Editing a helical minibinder against a phage envelope protein

An arginine stands out on the surface of this phage envelope protein, holding a positive charge beside an oily patch of methionine, leucine and phenylalanine. A 71-residue minibinder lays its second helix across that patch, and each step below edits the running best version of it. Every structure and outcome here is computed, and none has been confirmed by experiment.

The target sequence is: MSKAIENLLNAQQFAMSIRSQIGGFPYLAEALRKAGITRNIWNLPSCQSIYLTEYGSVVSQGTPLVNTTVDIPLFDREALIKALRIDQAGQSSFPEFLKASWEAGVVSYIVDFKKRVVIYYGVLGESYSEDYPAVEIG

The starting binder is: MTAEEFEALLKELKVTGPKAEKLRRQYARVQNYANDMAQMQVDDPETLAELEAMEQEFLAALAEYEKEAAQ

The two are predicted to dock like this:
């Protein structure tokens, strides 16, 4: 097991260990940032998640969202924002959020842990970004 | 269960006020933990057991109100 993989797994376990006390994405993101993870890149059709870290880069393979040849939906910023607000309100599962984002035309998103921003991308170069607040972990 | 299904069940069972808020907090805790597991693609046995424990606690609390409503 590489140092990059070991560090990622340890950081994820730490992030999970604090979830029962403090909710929300900003705390998960800060735990990963403190562990030297600089970016997370999510590819929606494949459900591959790439982590760029100080110790190297790692890919994690999920269950693909797309299993056949399909058109990529047109980027719909309003539908994406709606999906984001539903998810931020705790009213969707993560798979439901990914599906809604895909249907809104998102092909990938990037979490930049240093800048504390999430950037959603459409296939034709469209983008939408949202900042998240800095937080302190205990 | 989805957030929509959960809220519909609260309405059906007529659970309101502090009791409903307690159940909503339990539901949210389970949902948030599961969402983080899915996003991080974490499925080790210890993390799965923690999620199952949270789910069982929530389901047990909900079952008490379903029993009362049936009487």
């Amino acid at each position: 097991m590489s140092k990059a993989i070991e560090n990622l797994l340890n950081a994820q376990q730490f992030a999970m260990s604090i979830r029962s006390q403090i909710g929300g994405f900003p705390y998960l993101a800060e735990a990963l940032r403190k562990a030297g993870i600089t970016r997370n890149i999510w590819n929606l059709p494949s459900c591959q998640s790439i982590y760029l870290t100080e110790y190297g880069s790692v890919v994690s393979q999920g269950t693909p969202l797309v299993n056949t040849t399909v058109d990529i939906p047109l980027f719909d910023r309003e539908a994406l924002i709606k999906a984001l607000r539903i998810d931020q309100a705790g009213q969707s599962s993560f798979p439901e959020f990914l599906k809604a984002s895909w249907e809104a035309g998102v092909v990938s998103y990037i979490v930049d842990f240093k800048k504390r921003v999430v950037i959603y991308y459409g296939v034709l170069g469209e983008s939408y970004s949202e900042d998240y607040p800095a937080v302190e972990i205990g | 269960m989805t957030a929509e299904e959960f809220e519909a069940l609260l309405k059906e069972l007529k659970v309101t006020g502090p009791k409903a808020e307690k159940l909503r907090r339990q539901y949210a805790r389970v949902q948030n933990y599961a969402n983080d597991m899915a996003q991080m693609q974490v499925d080790d046995p210890e993390t799965l057991a923690e999620l199952e424990a949270m789910e069982q606690e929530f389901l047990a609390a909900l079952a008490e109100y379903e029993k009362e409503a049936a009487q």

At the start, the binder's D36 forms a salt bridge with that arginine, target R19. Binder Y33 lies against target M16 and R19, binder N35 hydrogen-bonds to the backbone of target S92 and F94, and binder M40 nestles among target Q12, A15, M16, L28 and L32.

The first step is A38E, in the binder's second helix, and it is predicted to be harmless but no improvement. The alanine rests on target F94, and the glutamate keeps that contact while also reaching target P95. The extra reach brings no evident benefit, so the starting design remains the running best.

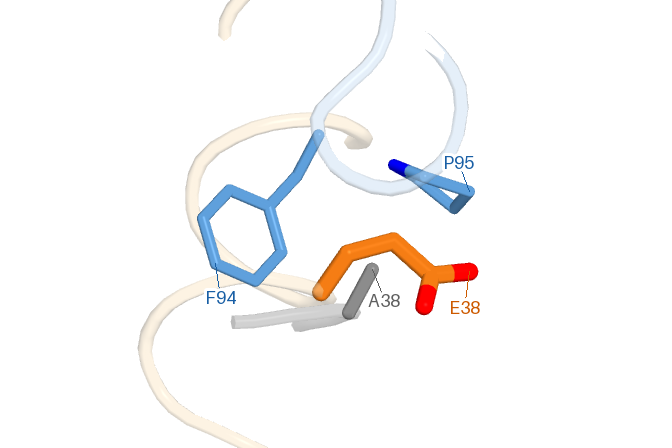
Binder edit A38E beside target F94 and P95, with the old side chain in gray, the new one in orange and target residues in blue. Dashes in these pictures mark polar contacts in a single prediction; a bond that most other predictions lack is treated as absent in the text.

Next comes Q31M/D36E, and predicted affinity decreases sharply. Binder Q31 only grazes target G90, S92 and S93, whereas D36 fits against target M16 and L28 as it pairs with R19. The variant cannot be placed reliably. Glutamate keeps the charge but adds a carbon, which could spoil the geometry of the salt bridge, though either edit may be responsible. Neither is kept.

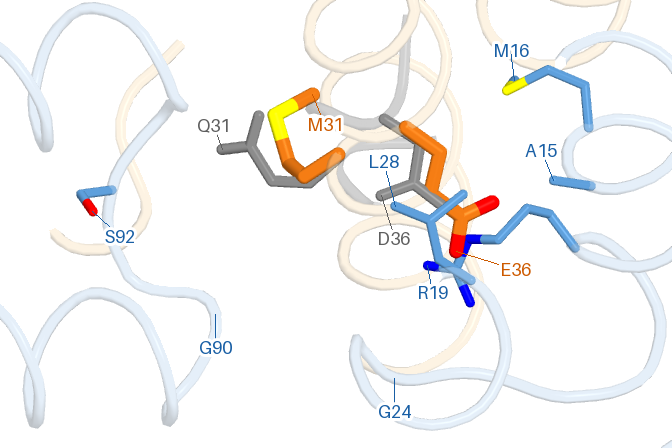
Q31M/D36E laid onto the earlier pose, with target residues including M16, R19, L28, G90 and S92.

A38M is disfavored by the calculation and set aside. The alanine's contact with target F94 gives way to an uncertain binding arrangement. Methionine often suits an aromatic neighbor, and length alone is a poor explanation because glutamate is tolerated here, so the cause stays open.

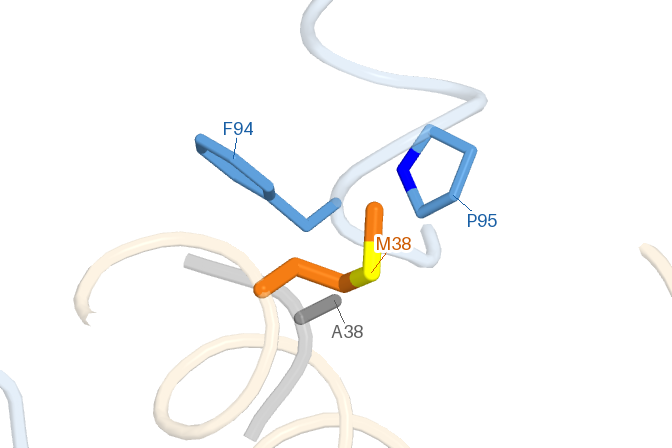
A38M beside target F94 and P95.

With Q31R/N32R, predicted affinity stays about level. Both original binder residues sit at the fringe of the interface. The new R31 forms a salt bridge with target E96, while R32 touches target G23 and brings its positive charge close to target R19. Attraction and repulsion may cancel, and the running best is unchanged.

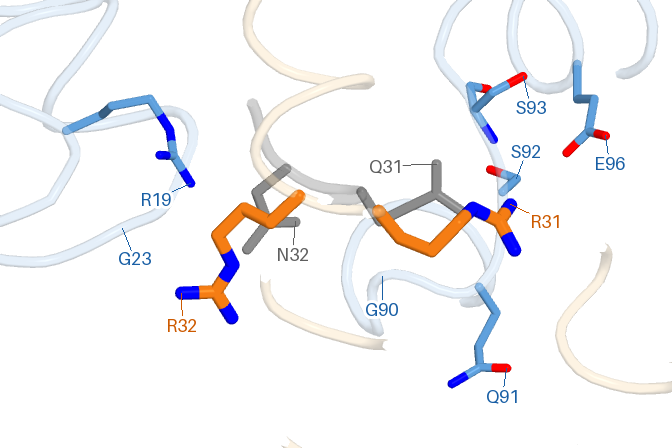
Q31R/N32R with target R19, G23, E96 and the loop from G90 to S93.

M40N, at the end of the binder's second helix, is predicted to be harmful. Methionine reaches into the hydrophobic cluster of target M16, L28 and L32, while its backbone hydrogen-bonds to target Q12. With asparagine, no dependable complex emerges. A shorter, polar side chain probably fills that greasy space poorly, and M40 stays.

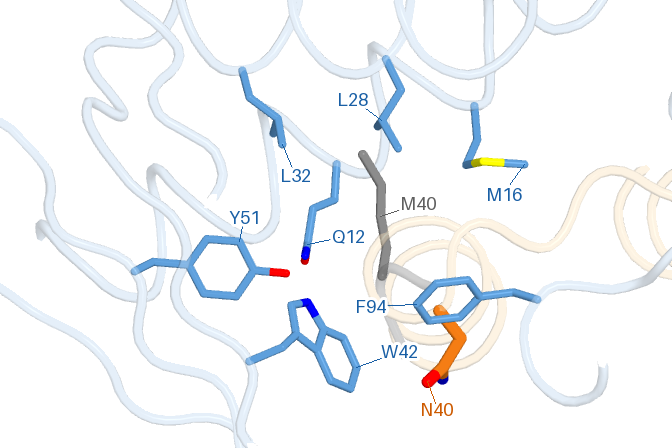
M40N among target residues including Q12, M16, L28 and L32.

The following step, Q31L, decreases predicted affinity and is dropped. The binder's glutamine only brushes the target loop at G90, S92 and S93, yet the leucine variant has no well-defined position on the target. This stretch offers mostly backbone and hydroxyl groups, so it may prefer a polar neighbor, which would fit the tolerance of arginine in Q31R/N32R.

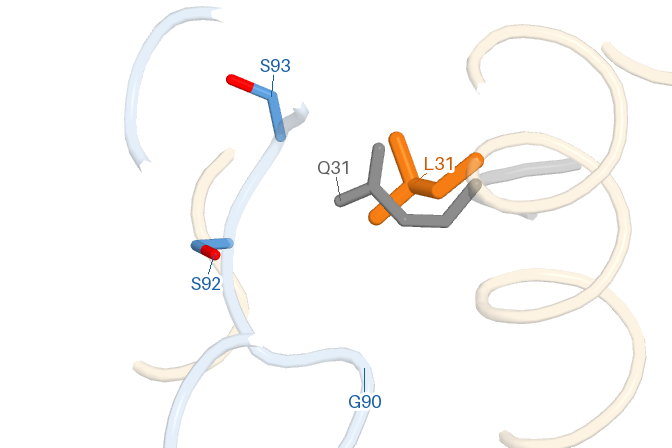
Q31L laid onto the earlier pose, near target G90, S92 and S93.

Y33F, also in the second helix, increases predicted affinity. Both rings lie against target M16 and R19, so the contact partners do not explain the gain. The edit removes only a hydroxyl, and a plain ring may better suit the methionine and the hydrocarbon stem of the arginine. The Y33F design becomes the running best.

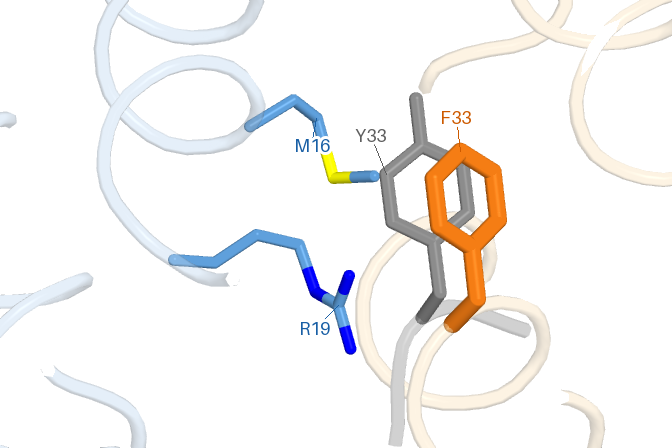
Y33F against target M16 and R19.

On that background, R29K/M37L is predicted to be harmful. Binder R29 makes only glancing contact with target R19, and binder M37 leans on target M16. The variant's placement is too uncertain to read new contacts. Branched leucine may fit M16 less well than flexible methionine, but the two edits are not separated, and both are discarded.

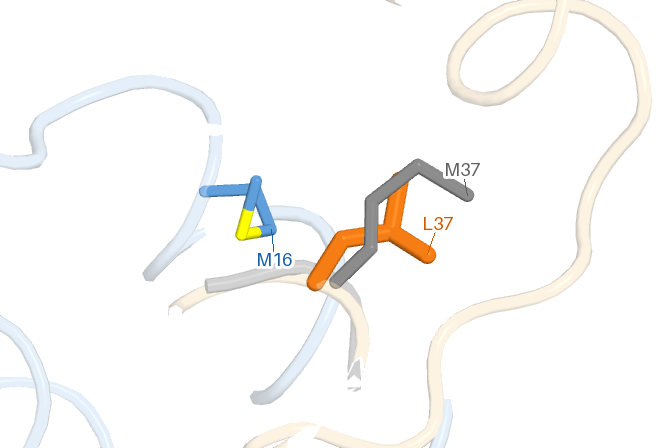
M37L next to target M16.

The calculation also evaluates T2L/Q41M, a pair of binder loop edits, and disfavors it. Position 2 goes from no stable contact to a light touch on target E96. In the running best, binder Q41 rests on target W42 and hydrogen-bonds to target S49, Y51 and S60. Methionine keeps W42 and meets target S60, Q61 and G62, but gives up those bonds.

Other contacts shift too. Binder M40 gains target Q12 but loses target L32, binder T47 gains target M16, and binder Q39 and D44 lose target F25 and Q13, respectively. No single change can take the blame, and the pair is not kept.

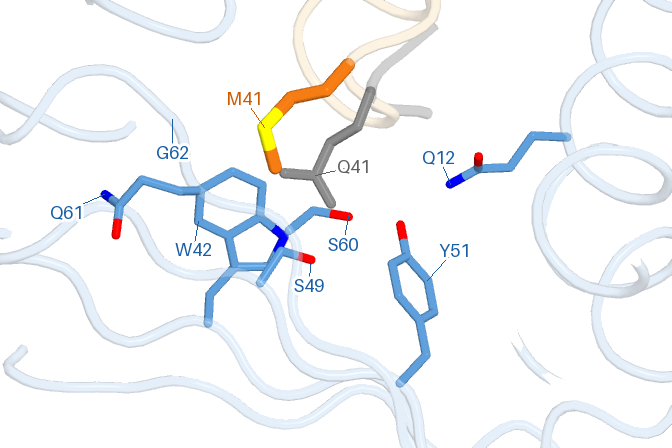
Q41M with target residues including W42, S49, Y51, S60, Q61 and G62.

R29E reverses a charge on the binder's second helix, and predicted affinity hardly moves. An acid near target R19 might seem attractive, but the glutamate, like the arginine before it, only skims that residue and forms no salt bridge. The running best keeps R29.

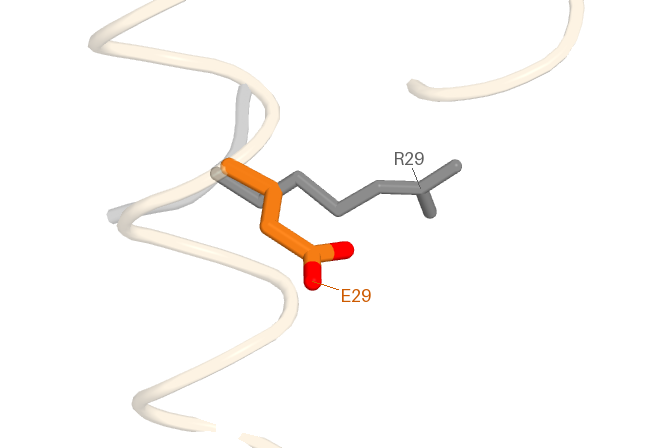
R29E on the binder, with no target residue close enough to be drawn.

With F33D, predicted affinity decreases steeply. The ring that covers target M16 and R19 is gone, and the binder no longer settles into a trustworthy pose. Although aspartate complements the arginine's charge, this position appears to need the broad surface that phenylalanine and tyrosine both supply. F33 stays.

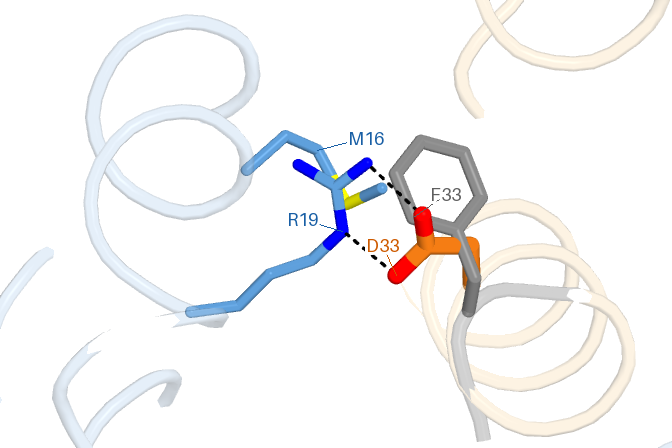
F33D beside target M16 and R19.

D36Y/Q41Y is strongly disfavored by the calculation and is not carried forward. It replaces both the acid paired with target R19 and the amide bonded to target S49, Y51 and S60, leaving the new contacts unresolved. Lost charge and added bulk are both plausible causes. Both variants that alter binder D36 fare very badly, which suggests that it matters, although neither isolates it.

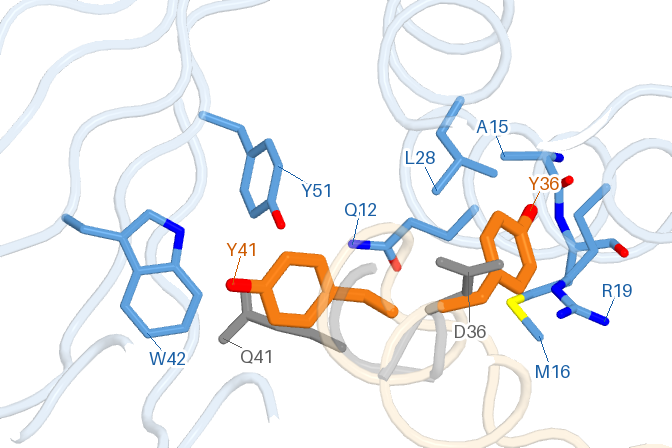
D36Y/Q41Y laid onto the earlier pose, with target residues including M16, R19, L28, W42 and Y51.

Q41E is predicted to be harmless. Glutamate has nearly the shape of glutamine, and it preserves both the contact with target W42 and the hydrogen bonds to target S49, Y51 and S60. Hydroxyl groups can donate to either an amide or a carboxylate, which may explain the tie. The running best keeps Q41.

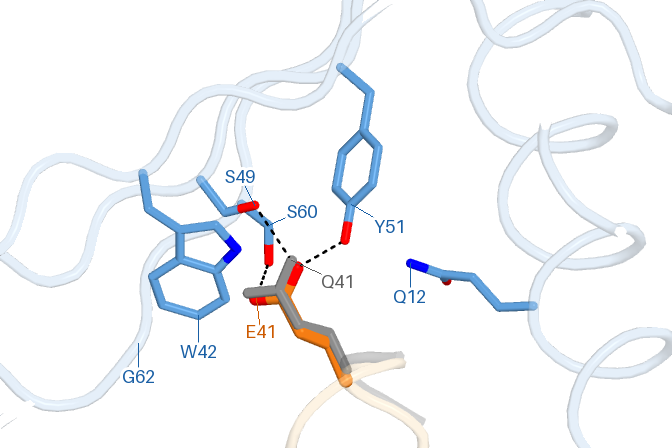
Q41E with target residues including W42, S49, Y51 and S60.

Back in the second helix, N32L/Q39R increases predicted affinity by a wide margin. Binder Q39 lies against target F25 and F94, whereas the arginine keeps F94 and forms a salt bridge with target D87. Its long stem can follow the ring while its charged tip meets the acid. At binder position 32, a faint contact with target R19 gives way to leucine resting on target G90.

Elsewhere, binder A3 and Q31 settle against the target loop from G90 to S92, while binder M37 loses target M16 and binder Q41 loses target W42 and S49. The salt bridge is an appealing explanation, but the credit belongs to the pair. Both edits join Y33F in the running best.

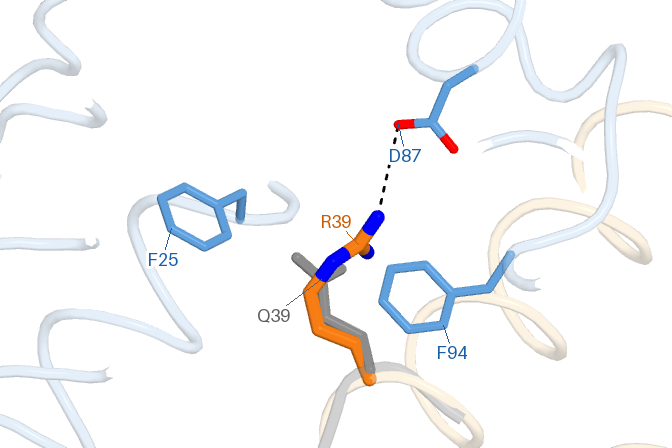
Q39R with target F25, D87 and F94.

From there, R39Y is predicted to be very harmful. The binder's arginine engages target D87 and F94, while the tyrosine variant finds no convincing placement. Tyrosine could in principle lie against F94, but it has no positive charge for D87 and is much less flexible. This supports a role for the salt bridge, and R39 stays.

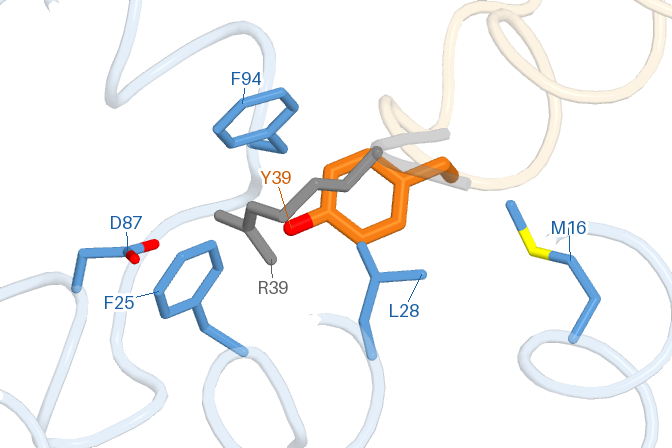
R39Y among target M16, F25, L28, D87 and F94.

Q41G/T47S leaves predicted affinity about where it is. Glycine gives up the binder's hydrogen bond from position 41 to target S60, and binder V42 loses target Q13. In the third helix, serine grazes target M16 much as threonine does. The side chain at 41 seems dispensable in this background, but with no gain the pair is not adopted.

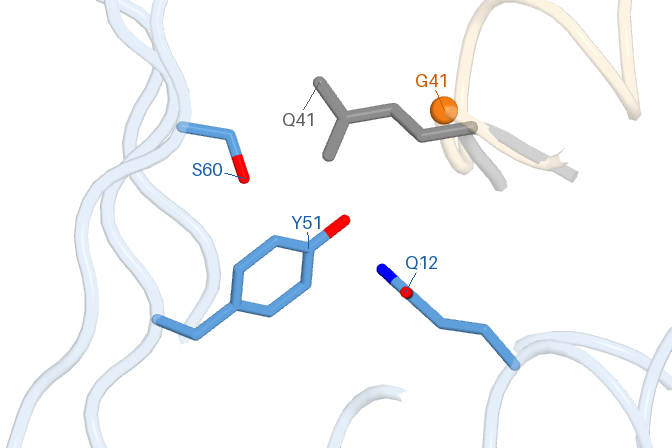
Q41G near target Q12, Y51 and S60.

R29E is then applied to the current running best, and predicted affinity decreases greatly. Here binder R29 has no lasting target contact, and the glutamate only just reaches target Q21. Farther along, binder Q41 regains target W42 and bonds to target Y51, while binder M40 and V42 lose their packing against target Q12 and Q13. These shifts do not clearly explain so large a drop, but an edit that is neutral before N32L/Q39R is costly after it. R29 is retained.

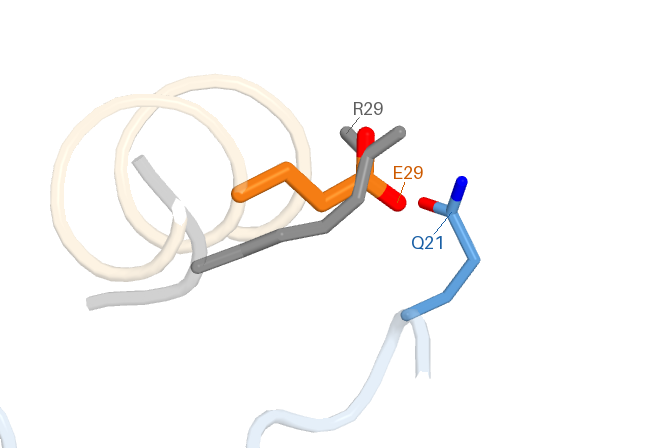
R29E near target Q21.

The best design overall carries N32L/Y33F/Q39R, and its predicted affinity is far above that of the start, with a confidently modelled interface.

Its sequence is: MTAEEFEALLKELKVTGPKAEKLRRQYARVQLFANDMARMQVDDPETLAELEAMEQEFLAALAEYEKEAAQ

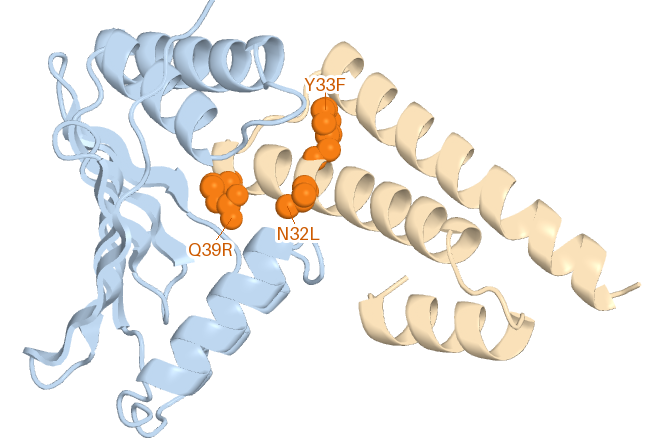
The whole final complex, with the target in pale blue, the binder in pale orange and the side chains of N32L/Y33F/Q39R as orange spheres.

For this target, the predictions favor a helix that covers the hydrophobic patch and meets the charges beside it. On the binder, that means phenylalanine at 33 against target M16 and R19, aspartate at 36 paired with R19, and methionine at 40 reaching target M16, L28 and L32. Arginine at 39, spanning target F94 and D87, is favored together with leucine at 32 against target G90. Binder N35 bonds to the target backbone in both the starting and final designs, though no edit tests it.

The predictions argue against short polar residues at binder positions 33 and 40, leucine at 31, methionine at 38, tyrosine at 39 and, less directly, replacing D36. Position 41 is more forgiving, accepting glutamate or glycine, although the pairs containing methionine or tyrosine there are disfavored. Glutamate at 29 is best avoided once N32L/Q39R is present, so even an edit predicted to be harmless needs checking again when the interface changes.